Researcher: A tryptophan on one helix of the target, bacterial holo-[acyl-carrier-protein] synthase, stands out at this site, surrounded by side chains from a 70-residue minibinder.

The target sequence is MIVGTGVDITEVRRLREAIEKWGDGFLKRVFTEDELERSKERGSLYQHLAGRFAAKEAVFKALGDEKLNWKDVQILNDKMGRPCCRILNGRGRGVEVHVSISHVKNYAVANAIITKKSKCP

The starting binder is MSEFDKLAKELLELMKEHGVDTEKYKKVFKYMKEQGLTQGELMKIFVQYATPEEIEKLTIEDVDEYEKNR

This is the structural model for those sequences.
């Protein structure tokens, strides 16, 4: 059962400017170490970070939970290269979060779909 | 303390670390909270106004425009 959806668009240039002007202090407040490591492994660093930024925002819109912060939502890739989302710190109990990310030169877009977890007694 | 308040405090601390006078930003952040914006929306607007000079141009009208286009 779908219990929430969200979508977001992030301009790559604005995220790059924020990272360049505020530095690691900004970067590490938004992204986990694993996210940063994975983004640096391939070219187009800022496109990948913009995609993850958009995905996190889409998740916030879909969950509506004001108790989440930016690092509670971790966006990485599975072994097939598809984006996947983990809600950290015990904050994602009872739901599964599904994300999809697309980017073009100047924009990243992401959606999030929240489903109820199957209970396993 | 809400996640909005936590993020706002962290962003103000980041601004101070870079020598930015934070009083201008406190008023805008307060307005955002009063309008019901979330911590996610706070960060998104912060990224859109990434420099001290640009955030100095941020007005209540810009926050209202963001809300219309959510």
């Amino acid at each position: 059962m779908i219990v929430g959806t969200g979508v977001d668009i992030t301009e790559v240039r604005r995220l790059r400017e924020a990272i360049e002007k505020w530095g690691d202090g900004f970067l590490k407040r938004v992204f986990t170490e694993d996210e940063l490591e994975r983004s640096k492994e391939r070219g187009s660093l800022y496109q990948h970070l913009a995609g993850r930024f958009a995905a996190k925002e889409a998740v916030f819109k879909a969950l509506g939970d004001e108790k989440l912060n930016w690092k509670d939502v971790q966006i990485l890739n599975d072994k097939m290269g598809r984006p996947c989302c983990r809600i950290l710190n015990g904050r994602g109990r009872g739901v599964e979060v599904h994300v999809s990310i697309s980017h073009v030169k100047n924009y990243a877009v992401a959606n999030a779909i929240i489903t109820k977890k199957s209970k396993c007694p | 303390m809400s996640e909005f308040d936590k993020l706002a405090k962290e962003l103000l601390e980041l601004m101070k670390e870079h020598g930015v006078d934070t009083e201008k930003y406190k008023k805008v952040f307060k307005y955002m909270k009063e309008q019901g914006l979330t911590q996610g929306e706070l960060m998104k607007i912060f990224v859109q106004y990434a420099t001290p000079e640009e955030i100095e141009k941020l007005t209540i009208e810009d926050v209202d425009e963001y809300e219309k286009n959510r």

Modeller: Every structure and outcome here is computed, so stronger and weaker describe predictions rather than measured affinities. Each variant is compared with the reference, the best design so far.

Researcher: Binder Val47, in helix 3, sits against the target's Arg14, Leu15, Phe26 and Phe53. Does Val47Ile bring about stronger predicted binding than the start?

Modeller: No; predicted binding matches the reference, so valine stays. Isoleucine keeps both phenylalanines and trades Arg14 and Leu15 for target Ala18, while binder Lys44 gains contact with target Glu57. This largely hydrophobic patch seems to accept an extra carbon without rewarding it.

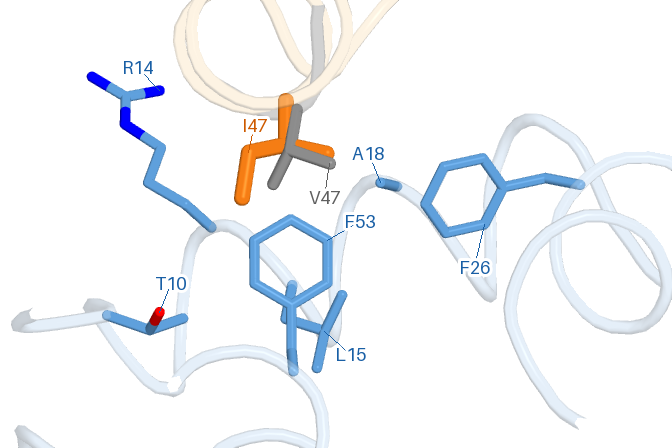
Val47Ile, with the old side chain gray, the new one orange, and target residues including Ala18, Phe26 and Phe53 blue. These views use one predicted model apiece and draw its polar contacts as dashes; only those that persist from model to model count as bonds in the text.

Researcher: Binder Glu3, in helix 1, touches the target's Glu66, Lys67 and Leu68 and forms a salt bridge with its Arg91. Would you expect Glu3Ser to loosen the binder's hold?

Modeller: No, the predicted hold is essentially unchanged, and glutamate stays. Serine hydrogen-bonds to the backbone of target Glu66 and touches Lys67 and Asn69, while binder Glu13 gains a salt bridge with target Arg29. These may offset the lost charge pair.

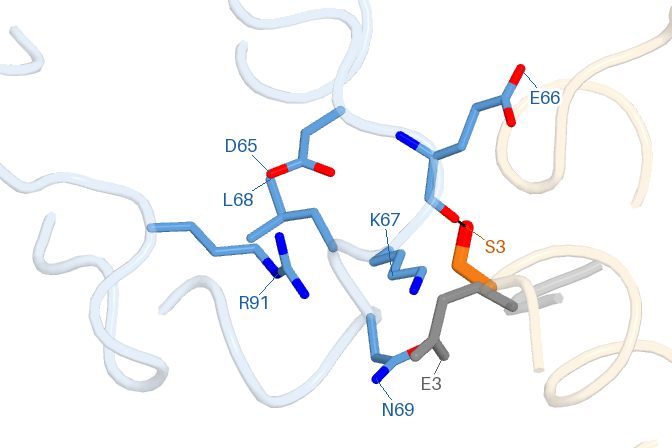
Glu3Ser beside target Glu66, Lys67, Asn69 and Arg91.

Researcher: Back at binder Val47, among the target's Arg14, Leu15, Phe26 and Phe53, is Val47Asp likely to strengthen modelled binding?

Modeller: No, it is predicted to weaken it greatly, and the edit is dropped. The binder cannot be placed reliably, so there are no new contacts to describe. Burying a carboxylate among hydrophobic side chains is probably too costly, even with target Arg14 nearby.

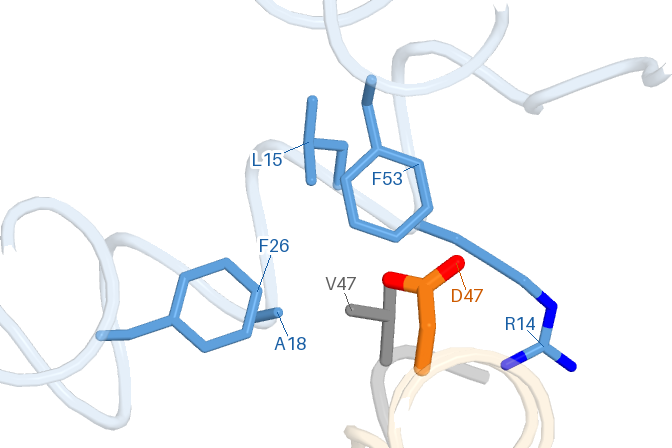
Val47Asp with target Arg14, Leu15, Phe26 and Phe53.

Researcher: Ala50, in a binder loop, touches target Glu17 and hydrogen-bonds through its backbone to target Trp22. What's the predicted binding verdict on Ala50Gly?

Modeller: Indifferent: no real change is predicted, so alanine remains. Glycine only grazes Trp22, and binder Thr38 gains contact with target Glu66. The alanine methyl group appears to contribute little.

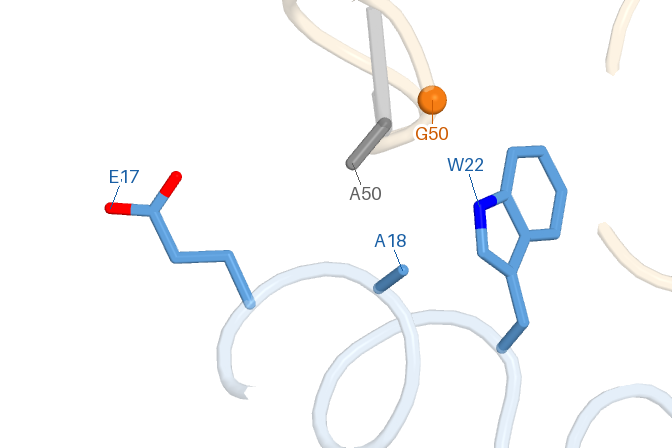
Ala50Gly near target Glu17, Ala18 and Trp22.

Researcher: Binder Lys44, in helix 3, makes a salt bridge with target Asp8 and a hydrogen bond to the backbone of target Ile9. Can you tell me whether Lys44Thr damages the modelled interface?

Modeller: Binding is expected to hold, though lysine stays. Threonine gives up both interactions and hydrogen-bonds to target Glu57. This polar patch seems to offer alternative partners for a shorter side chain.

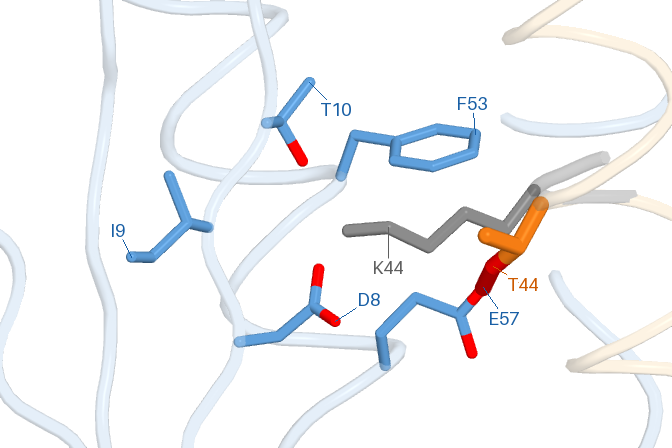
Lys44Thr with target Asp8, Ile9 and Glu57.

Researcher: The binder's Glu67, in helix 5, has no consistent contact with the target. If Glu67Ile went in, would the modelled complex be more or less stable?

Modeller: More stable, by prediction, and this variant becomes the reference. Isoleucine makes no lasting target contact either, so contacts do not explain the gain. An effect on the binder's own fold is possible, but that is conjecture.

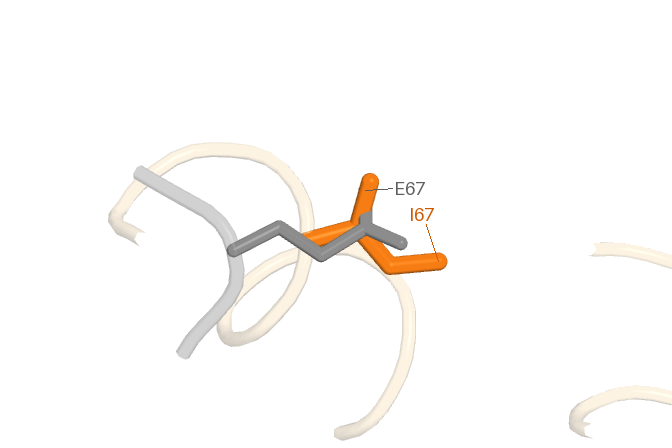
Glu67Ile in the binder, with no target residue close enough to draw.

Researcher: Binder Glu54, in helix 4, forms a salt bridge with target Arg14 but lies near the like charge of target Glu17. Does Glu54Ala give stronger predicted binding than the new reference?

Modeller: No; computed binding is about the same, and glutamate stays. Alanine has no persistent target contact, while binder His18 gains a hydrogen bond to the backbone of target Trp22. Removing an attraction and a repulsion together may roughly cancel out.

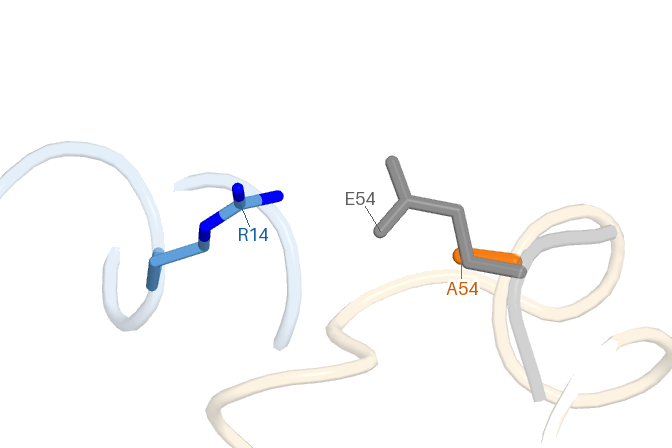
Glu54Ala beside target Arg14.

Researcher: Binder Pro52, also in helix 4, rests against target Lys21 and Trp22. Would you expect Pro52Leu to loosen the hold?

Modeller: No, the modelled hold is much the same, and proline is retained. Leucine only brushes target Glu17 and Lys21, which suggests that proline's contact with the tryptophan is dispensable.

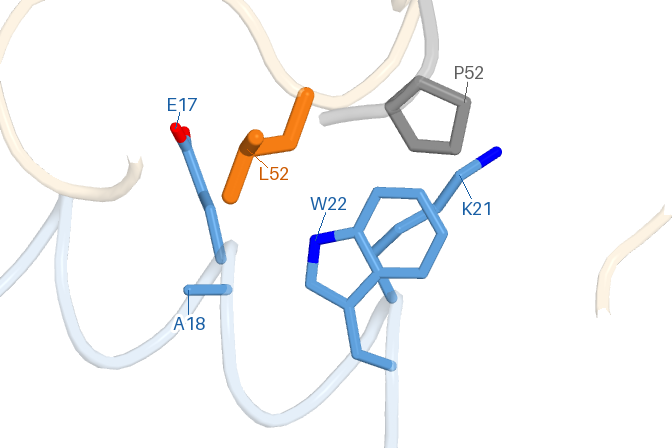
Pro52Leu near target Glu17, Lys21 and Trp22.

Researcher: In this reference, binder Lys44 touches target Glu57 as well as bonding to Asp8 and the Ile9 backbone. Is Lys44Arg likely to strengthen predicted binding?

Modeller: No, it is predicted to be neutral, so lysine stays. Arginine forms salt bridges with target Asp8 and Glu57, hydrogen-bonds to Thr10 and the Ile9 backbone, and touches Phe53. The added polar interactions may only repay the cost of stripping water from those groups.

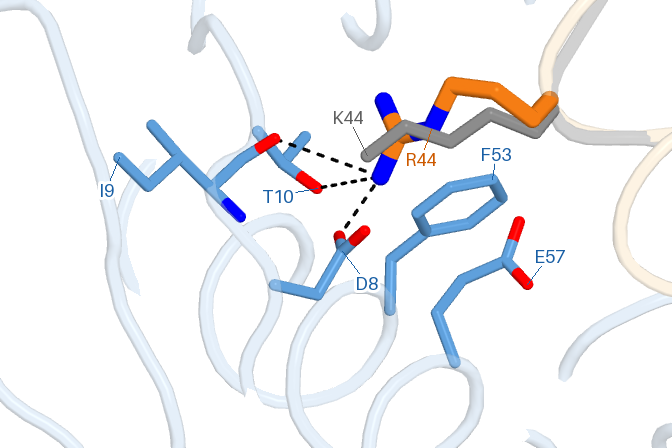
Lys44Arg with target Asp8, Ile9, Thr10, Phe53 and Glu57.

Researcher: Binder Ile55, in helix 4, leans on target Trp22. What's the computed verdict on Ile55Leu?

Modeller: Indifferent: predicted binding shows no real change, and isoleucine stays. Leucine meets the same tryptophan. The two side chains are alike in size and hydrophobicity, and their different branching apparently matters little here.

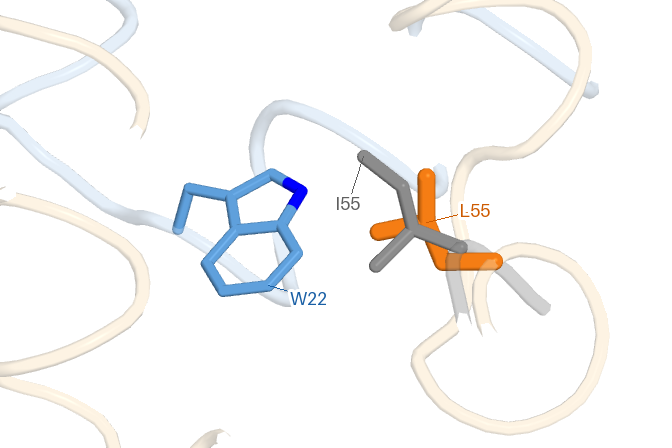
Ile55Leu beside target Trp22.

Researcher: Binder Met43, in helix 3, nestles among the target's Phe26, Val30, Phe53 and Trp70. Can you tell me whether Met43Phe damages the modelled interface?

Modeller: Yes, predicted binding suffers badly, so methionine stays. Phenylalanine still touches target Phe26, Val30 and Trp70, but loses Phe53 and meets Arg29 instead. Binder Leu14 also loses contact with target Gly25 and Phe26. A flexible methionine probably fits this pocket in a way the rigid ring cannot, and the misfit may disturb neighbouring packing.

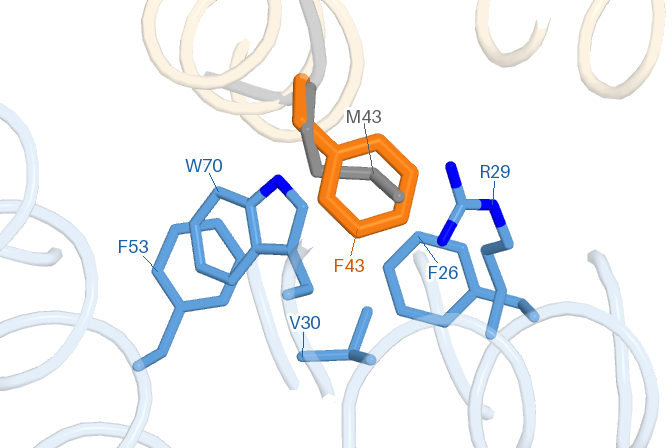
Met43Phe among target Phe26, Arg29, Val30, Phe53 and Trp70.

Researcher: Binder Val47 still lies against target Arg14, Leu15, Phe26 and Phe53. With Val47Tyr, would the predicted complex be more or less stable?

Modeller: Less stable in the prediction, and valine is kept. Tyrosine retains those neighbours, reaches target Thr10 and hydrogen-bonds to the backbone of target Glu11, so the contacts alone do not explain the loss. Taken with isoleucine and aspartate, it suggests that the site prefers a compact, nonpolar side chain.

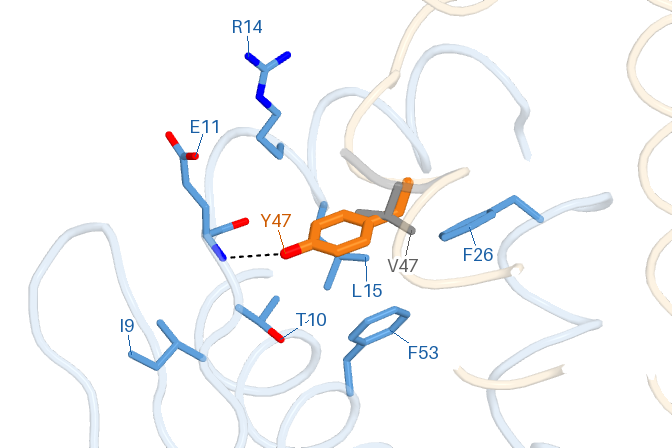
Val47Tyr with target Thr10, Glu11, Arg14, Leu15, Phe26 and Phe53.

Researcher: Binder Tyr25, in helix 2, makes no sustained contact with the target. Does Tyr25Leu bring about stronger predicted binding than the reference?

Modeller: Yes, stronger binding is predicted, and Tyr25Leu joins Glu67Ile in the new reference. Leucine has no regular target partner either, leaving the gain unexplained by contacts. It might favor the helix or help the binder's helices fit together.

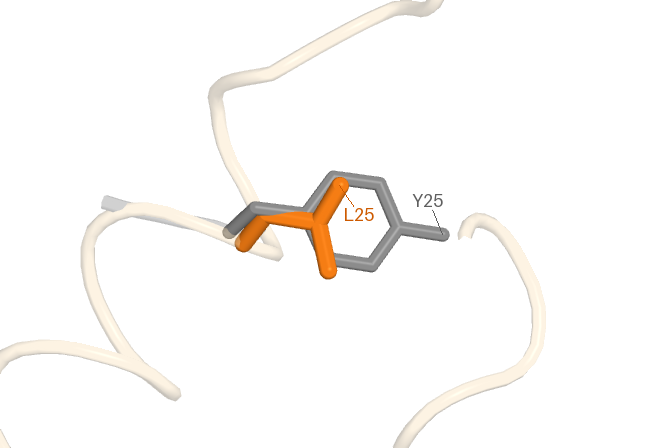
Tyr25Leu in the binder, with no target residue near enough to show.

Researcher: Binder Leu14, in helix 1, lies across target Trp22, Gly25 and Phe26. Would you expect Leu14Ala to loosen the hold?

Modeller: Yes, the predicted hold loosens, so leucine stays. Alanine only skims Trp22, and is probably too short to cover this aromatic surface. The salt bridge from binder Glu3 to target Arg91 also disappears.

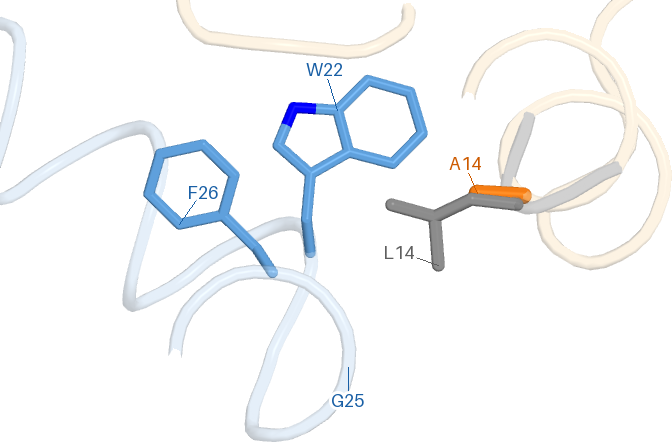
Leu14Ala against target Trp22, Gly25 and Phe26.

Researcher: Thr38, in a binder loop, has only a glancing contact with target Glu66. Is Thr38Arg likely to strengthen computed binding?

Modeller: No, the prediction is neutral, and threonine remains. Arginine also just grazes Glu66, so opposite charges nearby seem insufficient to secure a salt bridge. Binder Lys44 gains contacts with target Asp8, Thr10 and Phe53, while binder Glu3 loses its bridge to target Arg91.

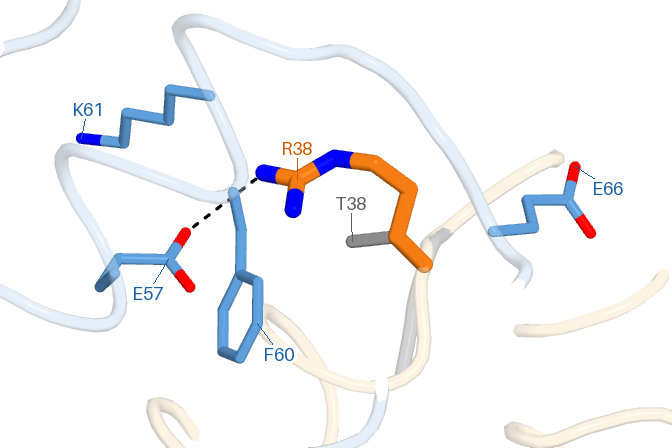
Thr38Arg near target Glu57, Phe60, Lys61 and Glu66.

Researcher: Binder His18, in helix 1, sits against target Trp22. What's the predicted verdict on His18Phe?

Modeller: Indifferent: modelled binding is about the same, so histidine stays. Phenylalanine also rests on Trp22, suggesting that either ring serves. The bridge from binder Glu3 to target Arg91 is lost here too.

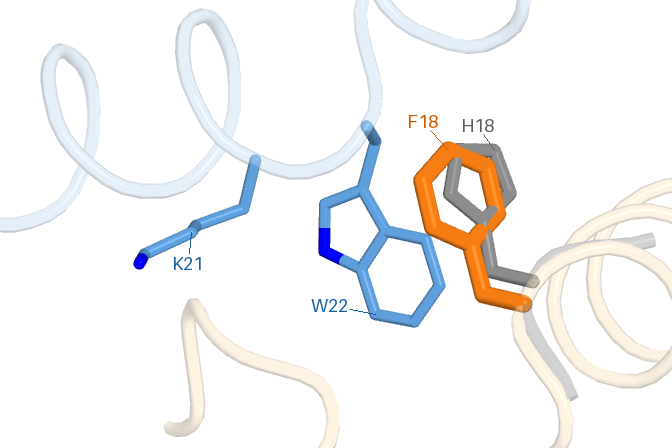
His18Phe beside target Lys21 and Trp22.

Researcher: In the current reference, binder Glu3 touches target Lys67, Leu68 and Asn69 and pairs with Arg91. Can you tell me whether Glu3Ser damages the modelled interface in this background?

Modeller: Binding is again expected to hold, and glutamate stays. Serine hydrogen-bonds to the target backbone at Glu66, Lys67 and Leu68, and to Asn69. A small polar residue appears to suit this target loop about as well as a charged one.

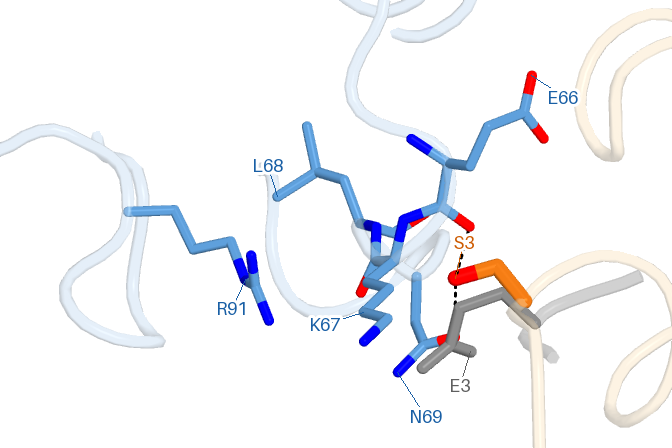
Glu3Ser with target Glu66, Lys67, Leu68, Asn69 and Arg91.

Researcher: Which design is best overall?

Modeller: The Tyr25Leu/Glu67Ile variant, with far better predicted binding than the start and a confidently modelled interface.

Its sequence is MSEFDKLAKELLELMKEHGVDTEKLKKVFKYMKEQGLTQGELMKIFVQYATPEEIEKLTIEDVDEYIKNR

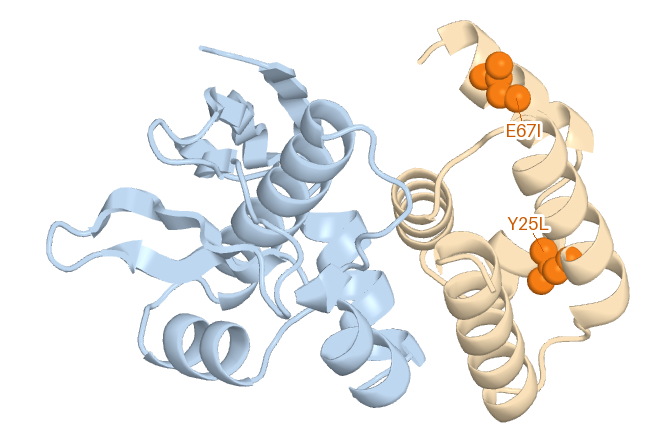
The whole complex, with the target pale blue, the binder pale orange and the Tyr25Leu/Glu67Ile side chains as orange spheres.

Researcher: What does this target want from a binder?

Modeller: The predictions favor a closely fitted hydrophobic centre: flexible methionine at binder position 43 among target Phe26, Val30, Phe53 and Trp70, valine or isoleucine at binder position 47 against the two phenylalanines, and leucine at binder position 14 over target Trp22 and Phe26. Binder Met15 and Phe46 also touch Trp22, and binder Gln39 hydrogen-bonds to target Trp70 and the Leu68 backbone, though no variant tests them.

Around that centre, binder positions 3, 18, 38, 44, 50, 52, 54 and 55 tolerate the individual edits tried, and extra polar contacts bring no clear predicted gain. Away from the interface, the predictions favor leucine at binder position 25 and isoleucine at 67, possibly through the binder's own fold. They argue against a rigid ring at 43, a negative charge or bulky tyrosine at 47, and trimming 14 to alanine.